# Design review: a minibinder against a Promicromonosporaceae resolvase-like protein

The binder covered a mostly helical surface on a resolvase-like protein from Promicromonosporaceae, where an exposed phenylalanine lay among acidic and basic side chains. All structures and binding outcomes here were computed, and none was measured.

Target sequence: MNGPRPVALGYIAAHTGAQAQEQREAVTAYVQAEGLALADVLDDTRDGLTISQVTETARHHQANVVVVPGSARLAEAYTRLAFELEKHGVRCTLLGEARTPRRVRVLSSVRPRS

Starting binder, 87 residues: SREEEAIAVLREVARRIHTLSKEDVIRILRERGFSEALVEIVSDAFLALNNRARRGEIPNEAAFELQMRQGVEYFRWRVAEERRRAQ

Backbone model:
């Protein structure tokens, strides 16, 4: 018998329906692999959610973690969202960040066009 | 910069004290003469990182320093954004 699973909230934002489905699948796979209970997936494709709204949703679901799929758009949002959530004791995980392969580290140092 | 000095103070203290609260950080930085604006920003960044550190998610001092710099940047932006919206 397992103890209660920590609750997860997904946060996605995609340019296409196919990308959105890929992001949902990535969140679901991570949640299953980590033994988390997925309460909901927030879709911020239209860039209408504030950090406060995401934080309040996490509190509503009593979420222990917010899971963010890896993408260029979401990596930027993750940086800001993570600090706010962690300040309030909610873990924020960017998929792929904790498992970045060492051999691609040099490639990841290439700066985006400013 | 004053921000990097504040981060360095916290790094040194954290080596000696494993359970700092946000209130401890505020007191330490005030005693070292940092401005109230910087104390607020750095203590919020520290609180966020300390929660990660308590879960074992900060593997070394270099990671701590990098994430502290990122957190200070975020909370500075956050304070500026709040002031713009209040106008």
């Amino acid at each position: 018998m397992n103890g209660p699973r920590p609750v997860a909230l997904g946060y996605i934002a995609a340019h296409t329906g196919a990308q959105a489905q890929e992001q949902r699948e990535a969140v679901t796979a991570y949640v299953q692999a980590e033994g988390l209970a997925l309460a909901d997936v927030l879709d911020d494709t239209r860039d209408g959610l504030t950090i406060s709204q995401v934080t309040e949703t996490a509190r509503h679901h009593q979420a222990n973690v917010v899971v963010v799929p890896g993408s260029a758009r979401l990596a930027e949002a993750y940086t800001r969202l993570a600090f706010e959530l962690e300040k309030h004791g909610v873990r924020c995980t960017l998929l792929g960040e904790a498992r970045t392969p060492r051999r691609v580290r040099v490639l990841s140092s290439v700066r985006p066009r400013s | 910069s004053r921000e990097e000095e504040a981060i360095a103070v916290l790094r040194e203290v954290a080596r000696r004290i494993h359970t700092l609260s946000k209130e401890d950080v505020i007191r330490i930085l005030r005693e070292r003469g940092f401005s109230e604006a910087l104390v607020e920003i750095v203590s919020d960044a520290f609180l966020a990182l300390n929660n990660r550190a308590r879960r074992g998610e900060i593997p070394n001092e270099a990671a701590f320093e990098l994430q502290m710099r990122q957190g200070v940047e975020y909370f500075r932006w956050r304070v500026a954004e709040e002031r713009r919206r209040a106008q």

From helix 3, binder Ala48 and Leu49 lay against target Phe83, while binder Asp44 paired with target Lys87. Binder Arg52 and Arg55 formed salt bridges with target Glu86. From helix 4, binder Gln70, Tyr74 and Phe75 also met target Phe83, and binder Tyr74 and Arg78 engaged target Glu84.

Each step made substitutions in the best binder so far, the incumbent, and was judged against it.

## Step 1

This step looked at p.Asp44Arg + p.Leu47Phe + p.Tyr74His, and the prediction was greatly reduced binding. The variant had no reliable placement, so only its former contacts could be interpreted. Arginine put a positive charge where aspartate had paired with target Lys87. Histidine probably covered less of target Ile51, Arg80, Phe83 and Glu84 than tyrosine had.

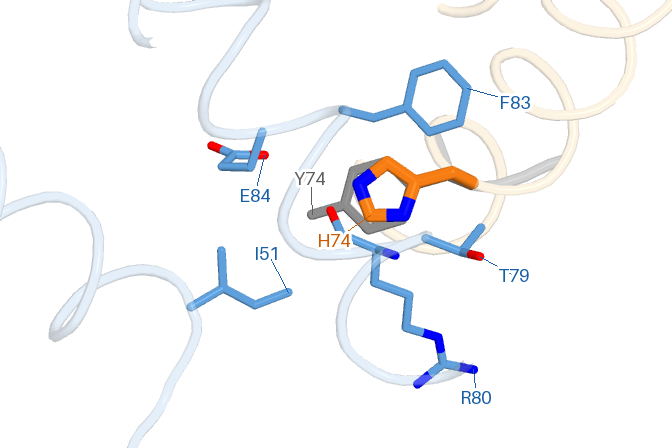
Binder p.Tyr74His is overlaid on the earlier pose near target Ile51, Arg80, Phe83 and Glu84, with the old side chain gray, the new one orange and target residues blue. Throughout, dashed lines are the polar contacts of just the one model drawn; the text counts only contacts that most of the models share.

## Step 2

For p.Leu49Phe + p.Tyr74Asn, predicted affinity was far lower than the incumbent's. Both original residues had touched target Phe83, and no dependable pose emerged without them. Phenylalanine may have crowded that contact, while asparagine was probably too short to reproduce tyrosine's hydrogen bond to target Glu84.

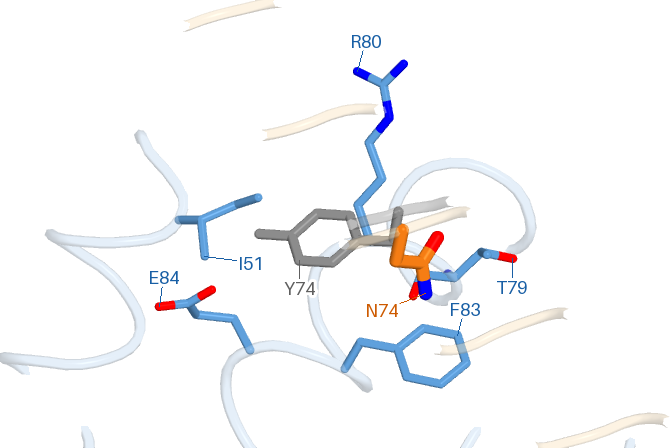
Binder p.Tyr74Asn is overlaid on the earlier pose near target Ile51, Arg80, Phe83 and Glu84.

## Step 3

The change was p.Leu47Glu + p.Gln70Glu + p.Arg78Asn, and the computed verdict was strongly destabilizing for binding. Acids replaced residues lying against target Lys87 and Phe83, and the arginine that paired with target Glu84 was removed. The pose was uncertain, but a more negative face plausibly suited target Glu84 and Glu86 poorly.

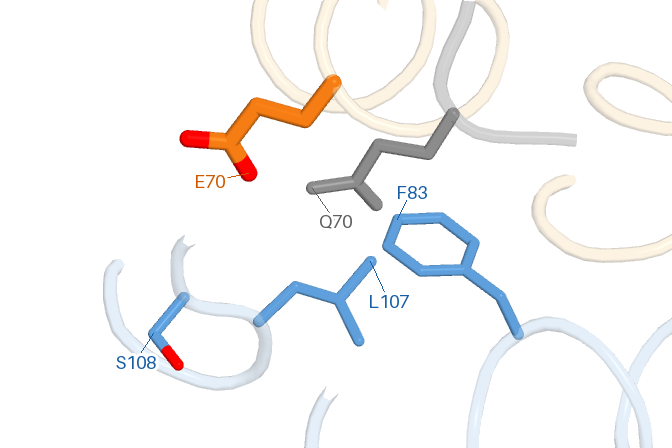
Binder p.Gln70Glu is shown with target Phe83, Leu107 and Ser108.

## Step 4

Trying p.Ala48Leu + p.Asn51Leu + p.Gln70Ala + p.Tyr74Phe gave a prediction of much weaker binding. The substitutions removed the groups that had hydrogen-bonded to target Glu84 and the backbone of target Glu86. They also enlarged binder residue 48 and shortened residue 70, both beside target Phe83. No convincing complex formed, and the four effects could not be separated.

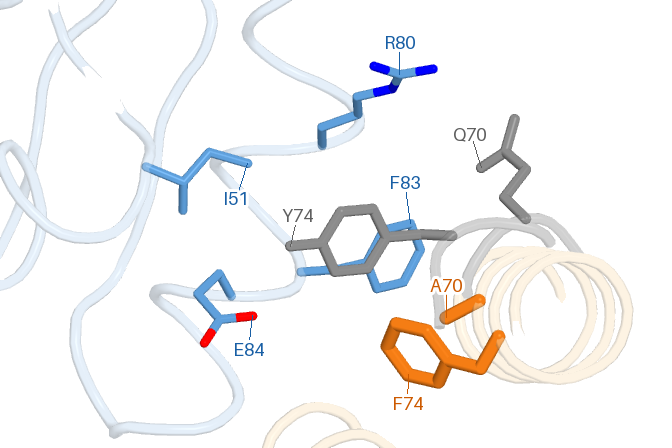
Binder p.Tyr74Phe + p.Gln70Ala is overlaid on the earlier pose near target Ile51, Arg80, Phe83 and Glu84.

## Step 5

The p.Arg55Glu + p.Glu57Asp variant's modelled affinity fell far below the incumbent's. Binder Arg55 had paired with target Glu86 and rested against target Arg91. Reversing its charge while keeping an acid at loop position 57 probably repelled that glutamate, although the new geometry was unresolved.

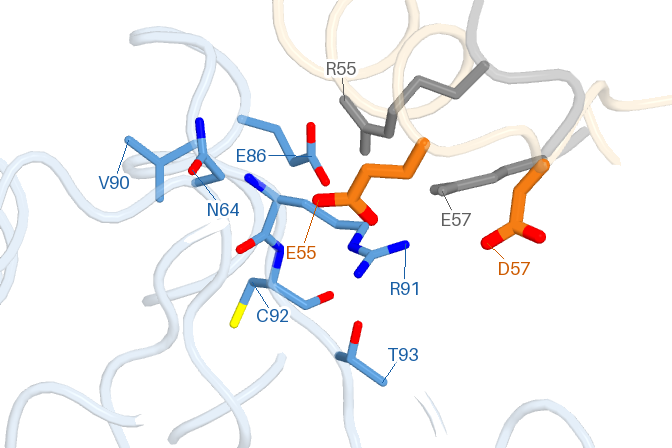
Binder p.Arg55Glu + p.Glu57Asp is overlaid on the earlier pose near target Glu86 and Arg91.

## Step 6

For p.Leu49Arg + p.Glu57Leu, the predicted verdict was destabilizing for binding. Removing the loop acid near target Glu86 should have eased repulsion, but a charged residue at binder position 49 may have spoiled hydrophobic packing against target Phe83. No trustworthy pose was available to check this.

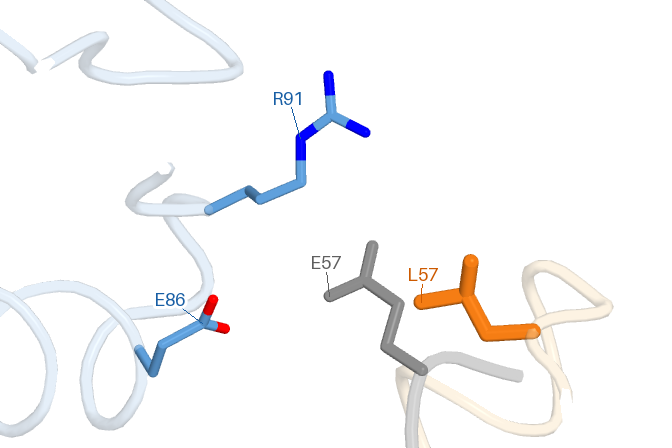
Binder p.Glu57Leu is overlaid on the earlier pose near target Glu86 and Arg91.

## Step 7

This step looked at p.Leu66Glu + p.Glu82His, and the prediction was enhanced binding. Neither helix 4 position touched the target consistently, before or after. Elsewhere, binder Arg52 gained contact with target Phe83 and binder Glu73 with target Thr79, while binder Tyr74 lost target Ile51 and Arg80. These mixed shifts did not clearly explain the gain. The variant became the incumbent, carrying both substitutions forward.

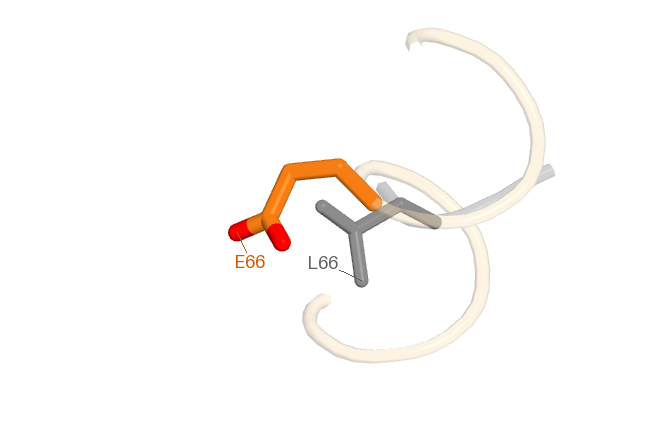
Binder p.Leu66Glu is shown, with no target residue close enough to draw.

## Step 8

With p.Asn51Asp + p.Gln67Met + p.Gln70Phe + p.Tyr74Gln, expected affinity was far lower than the incumbent's. The binder could not be placed with confidence. Aspartate lacked the amide with which binder Asn51 had bonded to the backbone of target Glu86, and glutamine at position 74 offered target Phe83 no aromatic ring. Either loss could have mattered, as could the added bulk at position 70.

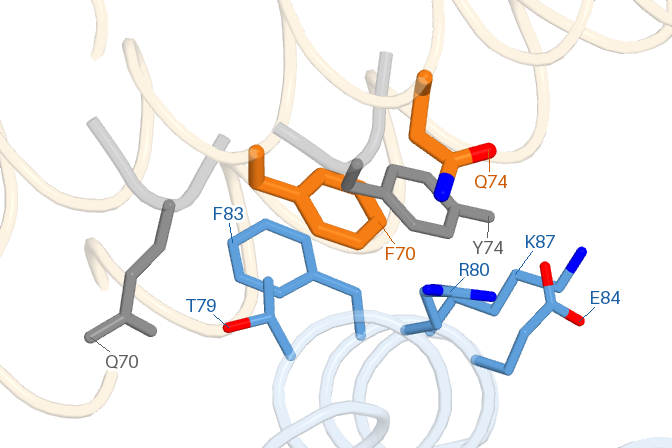
Binder p.Tyr74Gln + p.Gln70Phe is overlaid on the earlier pose near target Thr79, Phe83 and Glu84.

## Step 9

The change p.Ala48Ile + p.Arg55Leu was computed to destabilize binding severely. Binder Ala48 had fitted against target Phe83 and Glu86, where a branched side chain may have lacked room. Leucine could not preserve binder Arg55's salt bridge to target Glu86. No clear binding mode remained.

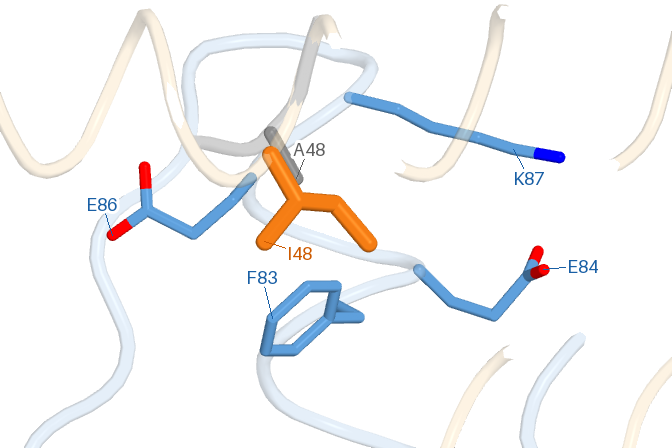
Binder p.Ala48Ile is overlaid on the earlier pose near target Phe83, Glu86 and Lys87.

## Step 10

Trying p.Asp44Glu + p.Leu47Tyr gave a prediction of sharply reduced binding. Both helix 3 positions had contacted target Lys87, and the new pose was indeterminate. Because the charge was preserved, the longer acid, the bulkier tyrosine or both may have disturbed the fit around that lysine.

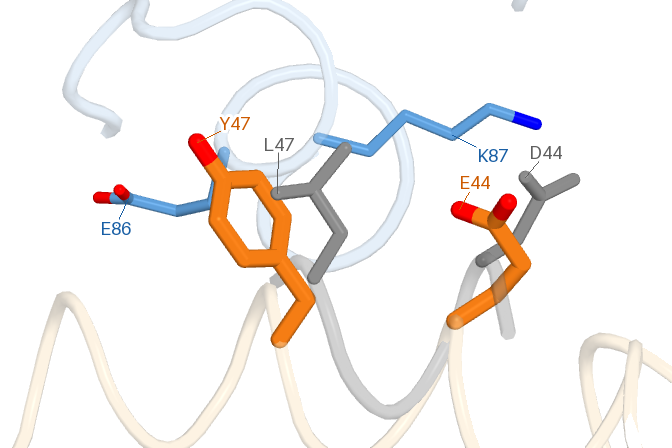
Binder p.Asp44Glu + p.Leu47Tyr is shown with target Glu86 and Lys87.

## Step 11

For p.Arg11Tyr + p.Arg52Met + p.Glu57Met, predicted affinity was higher than the incumbent's. Binder Met52 kept arginine's packing against target Phe83 and Glu86 without its salt bridge, suggesting that a long nonpolar chain sufficed here. Binder Met57 only grazed target Glu86, but replacing the acid probably relieved repulsion. Position 11, in helix 1, made no lasting target contact in either form. All three substitutions entered the incumbent, with their individual contributions unknown.

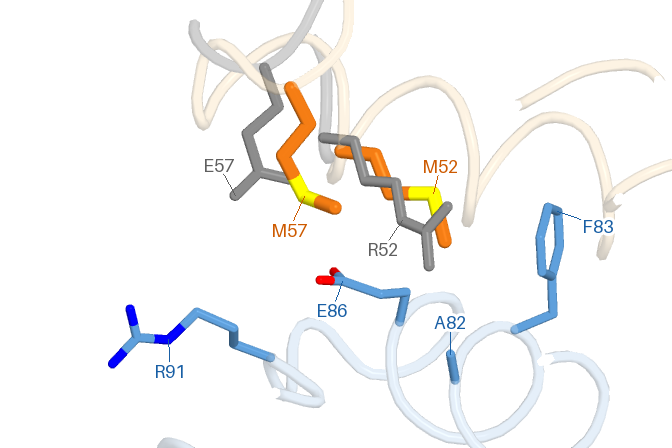
Binder p.Arg52Met + p.Glu57Met is shown with target Ala82, Phe83, Glu86 and Arg91.

## Step 12

The change was p.Ala14Gly + p.Met57Glu + p.Gln67Tyr + p.Gln70His, and the computed verdict was destabilizing for binding. In a shifted pose, binder His70 stayed against target Phe83 and hydrogen-bonded to target Thr79, while binder Tyr67 brushed target Phe83 and Val104 through Val106. Binder Gly14 and Glu57 had no stable target contacts. The contacts did not account for the loss, though glycine may have weakened helix 1.

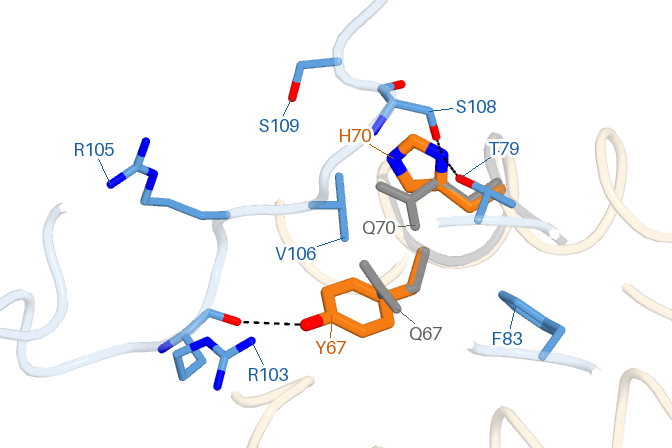
Binder p.Gln70His + p.Gln67Tyr is shown near target Thr79, Phe83, Arg105 and Val106, with the old binder overlaid on the new pose.

## Step 13

This step looked at p.Pro59Thr + p.Gln67Phe + p.Glu73Asp, and predicted binding was about unchanged. Binder residue 73 exchanged packing against target Thr79 for a salt bridge to target Arg80, and binder Met52 reached target Ala82. Binder residue 67 still only skimmed target Phe83, and loop residue 59 remained uninvolved. The new contacts brought no net benefit, so the incumbent stayed.

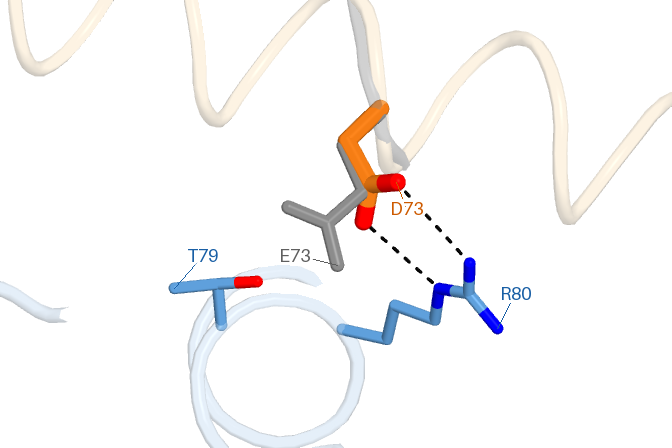
Binder p.Glu73Asp is shown near target Thr79 and Arg80, with the old binder overlaid on the new pose.

## Step 14

With p.Val39Thr + p.Leu47Trp + p.Gln67Phe + p.Glu73Asp, modelled affinity was higher than the incumbent's. Binder Asp73 again paired with target Arg80. Binder Trp47 only brushed target Glu86 and Lys87, where leucine had rested against the lysine, and binder Ala48 regained contact with that lysine. Residue 39, in helix 3, stayed off the interface.

Comparison with step 13 pointed to positions 39 or 47, or to keeping Pro59, since the salt bridge appeared in both variants. All four substitutions were carried forward.

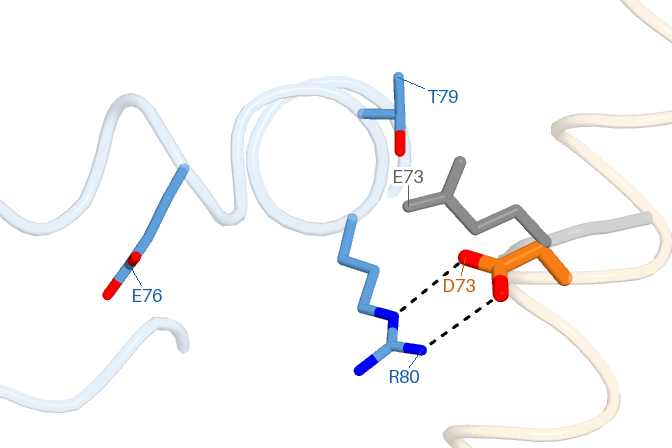
Binder p.Glu73Asp is shown with target Glu76, Thr79 and Arg80.

## Step 15

For p.Asp44Asn + p.Met52Ala, the predicted verdict was strongly destabilizing for binding. Asparagine kept aspartate's size but lost the charge that paired with target Lys87. Alanine was probably too short to cover target Ala82, Phe83 and Glu86 as methionine had. The variant found no well-defined position on the target.

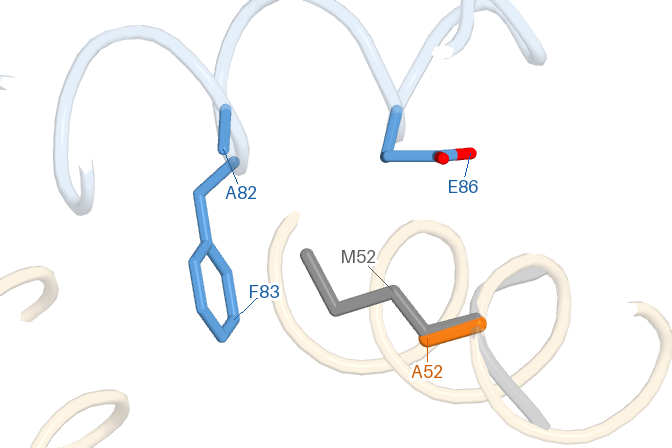
Binder p.Met52Ala is overlaid on the earlier pose near target Ala82, Phe83 and Glu86.

## Step 16

Trying p.Asp44Trp + p.Ala48Leu + p.Tyr74Met gave a prediction of greatly reduced binding. Its placement was unreliable. Hydrophobic replacements could supply neither the salt bridge to target Lys87 nor tyrosine's hydroxyl bond to target Glu84, and leucine may again have overfilled the space beside target Phe83.

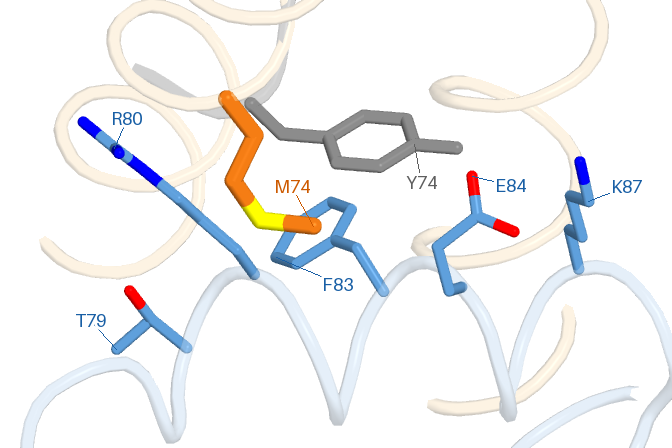
Binder p.Tyr74Met is overlaid on the earlier pose near target Arg80, Phe83 and Glu84.

## Step 17

The p.Ala48Lys + p.Met52Val variant's expected affinity was far below the incumbent's. Lysine likely brought both crowding and a like charge next to target Lys87. Valine offered less reach toward target Ala82 and Phe83, and a lower helical propensity. No credible pose distinguished these explanations, and the incumbent was kept.

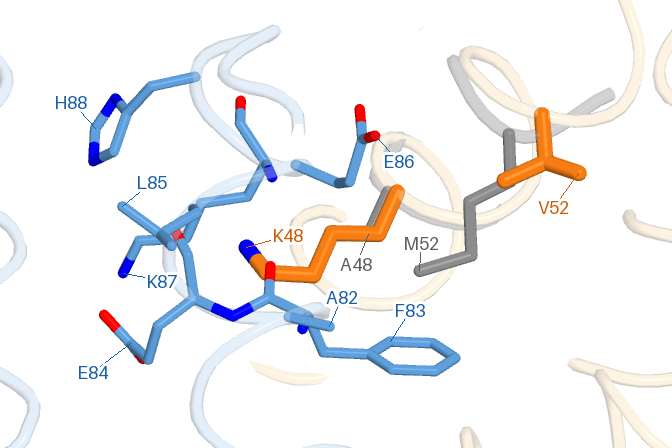
Binder p.Ala48Lys + p.Met52Val is overlaid on the earlier pose near target Ala82, Phe83, Glu86 and Lys87.

## The resulting design

The best design came from step 14. It had a confidently modelled interface and far better predicted binding than the start. It carried p.Arg11Tyr + p.Val39Thr + p.Leu47Trp + p.Arg52Met + p.Glu57Met + p.Leu66Glu + p.Gln67Phe + p.Glu73Asp + p.Glu82His.

Final binder: SREEEAIAVLYEVARRIHTLSKEDVIRILRERGFSEALTEIVSDAFWALNNMARRGMIPNEAAFEEFMRQGVDYFRWRVAEHRRRAQ

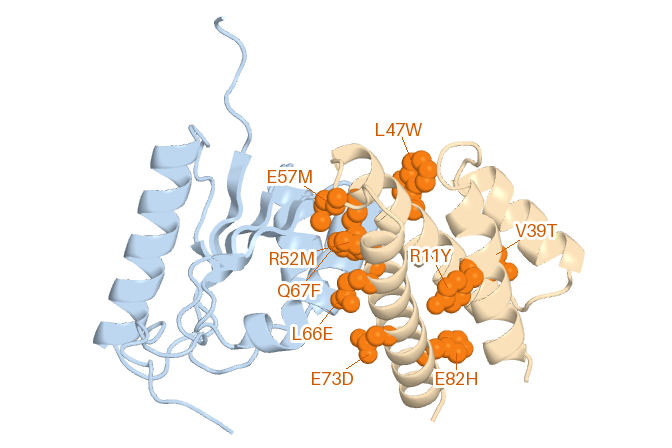
The whole final complex is shown with the target pale blue, the binder pale orange and side chains that differ from the start as orange spheres.

## What the target wanted

The predictions favored close packing around target Phe83: a small Ala48, a hydrophobic Leu49, a long Met52, and Gln70 and Tyr74 from the binder's helix 4. Tyrosine supplied both a ring for that packing and a hydroxyl for target Glu84. Binder Trp77 extended the covered surface to target Ile51 and Arg80.

Around this core they favored complementary charges, with binder Asp44, Arg55 and Arg78 facing target Lys87, Glu86 and Glu84, respectively. Binder Asn51 held the backbone of target Glu86. Binder Asp73 paired with target Arg80, though its own benefit was unproven.

The predictions disfavored variants that enlarged binder Ala48, shortened residue 52, restored an acid at 57, or replaced Asp44, Asn51, Arg55 or Tyr74. Every step combined substitutions, so these preferences remained inferences. The predicted gains came from sets that preserved those anchors and mostly altered the rim of the interface or positions beyond it.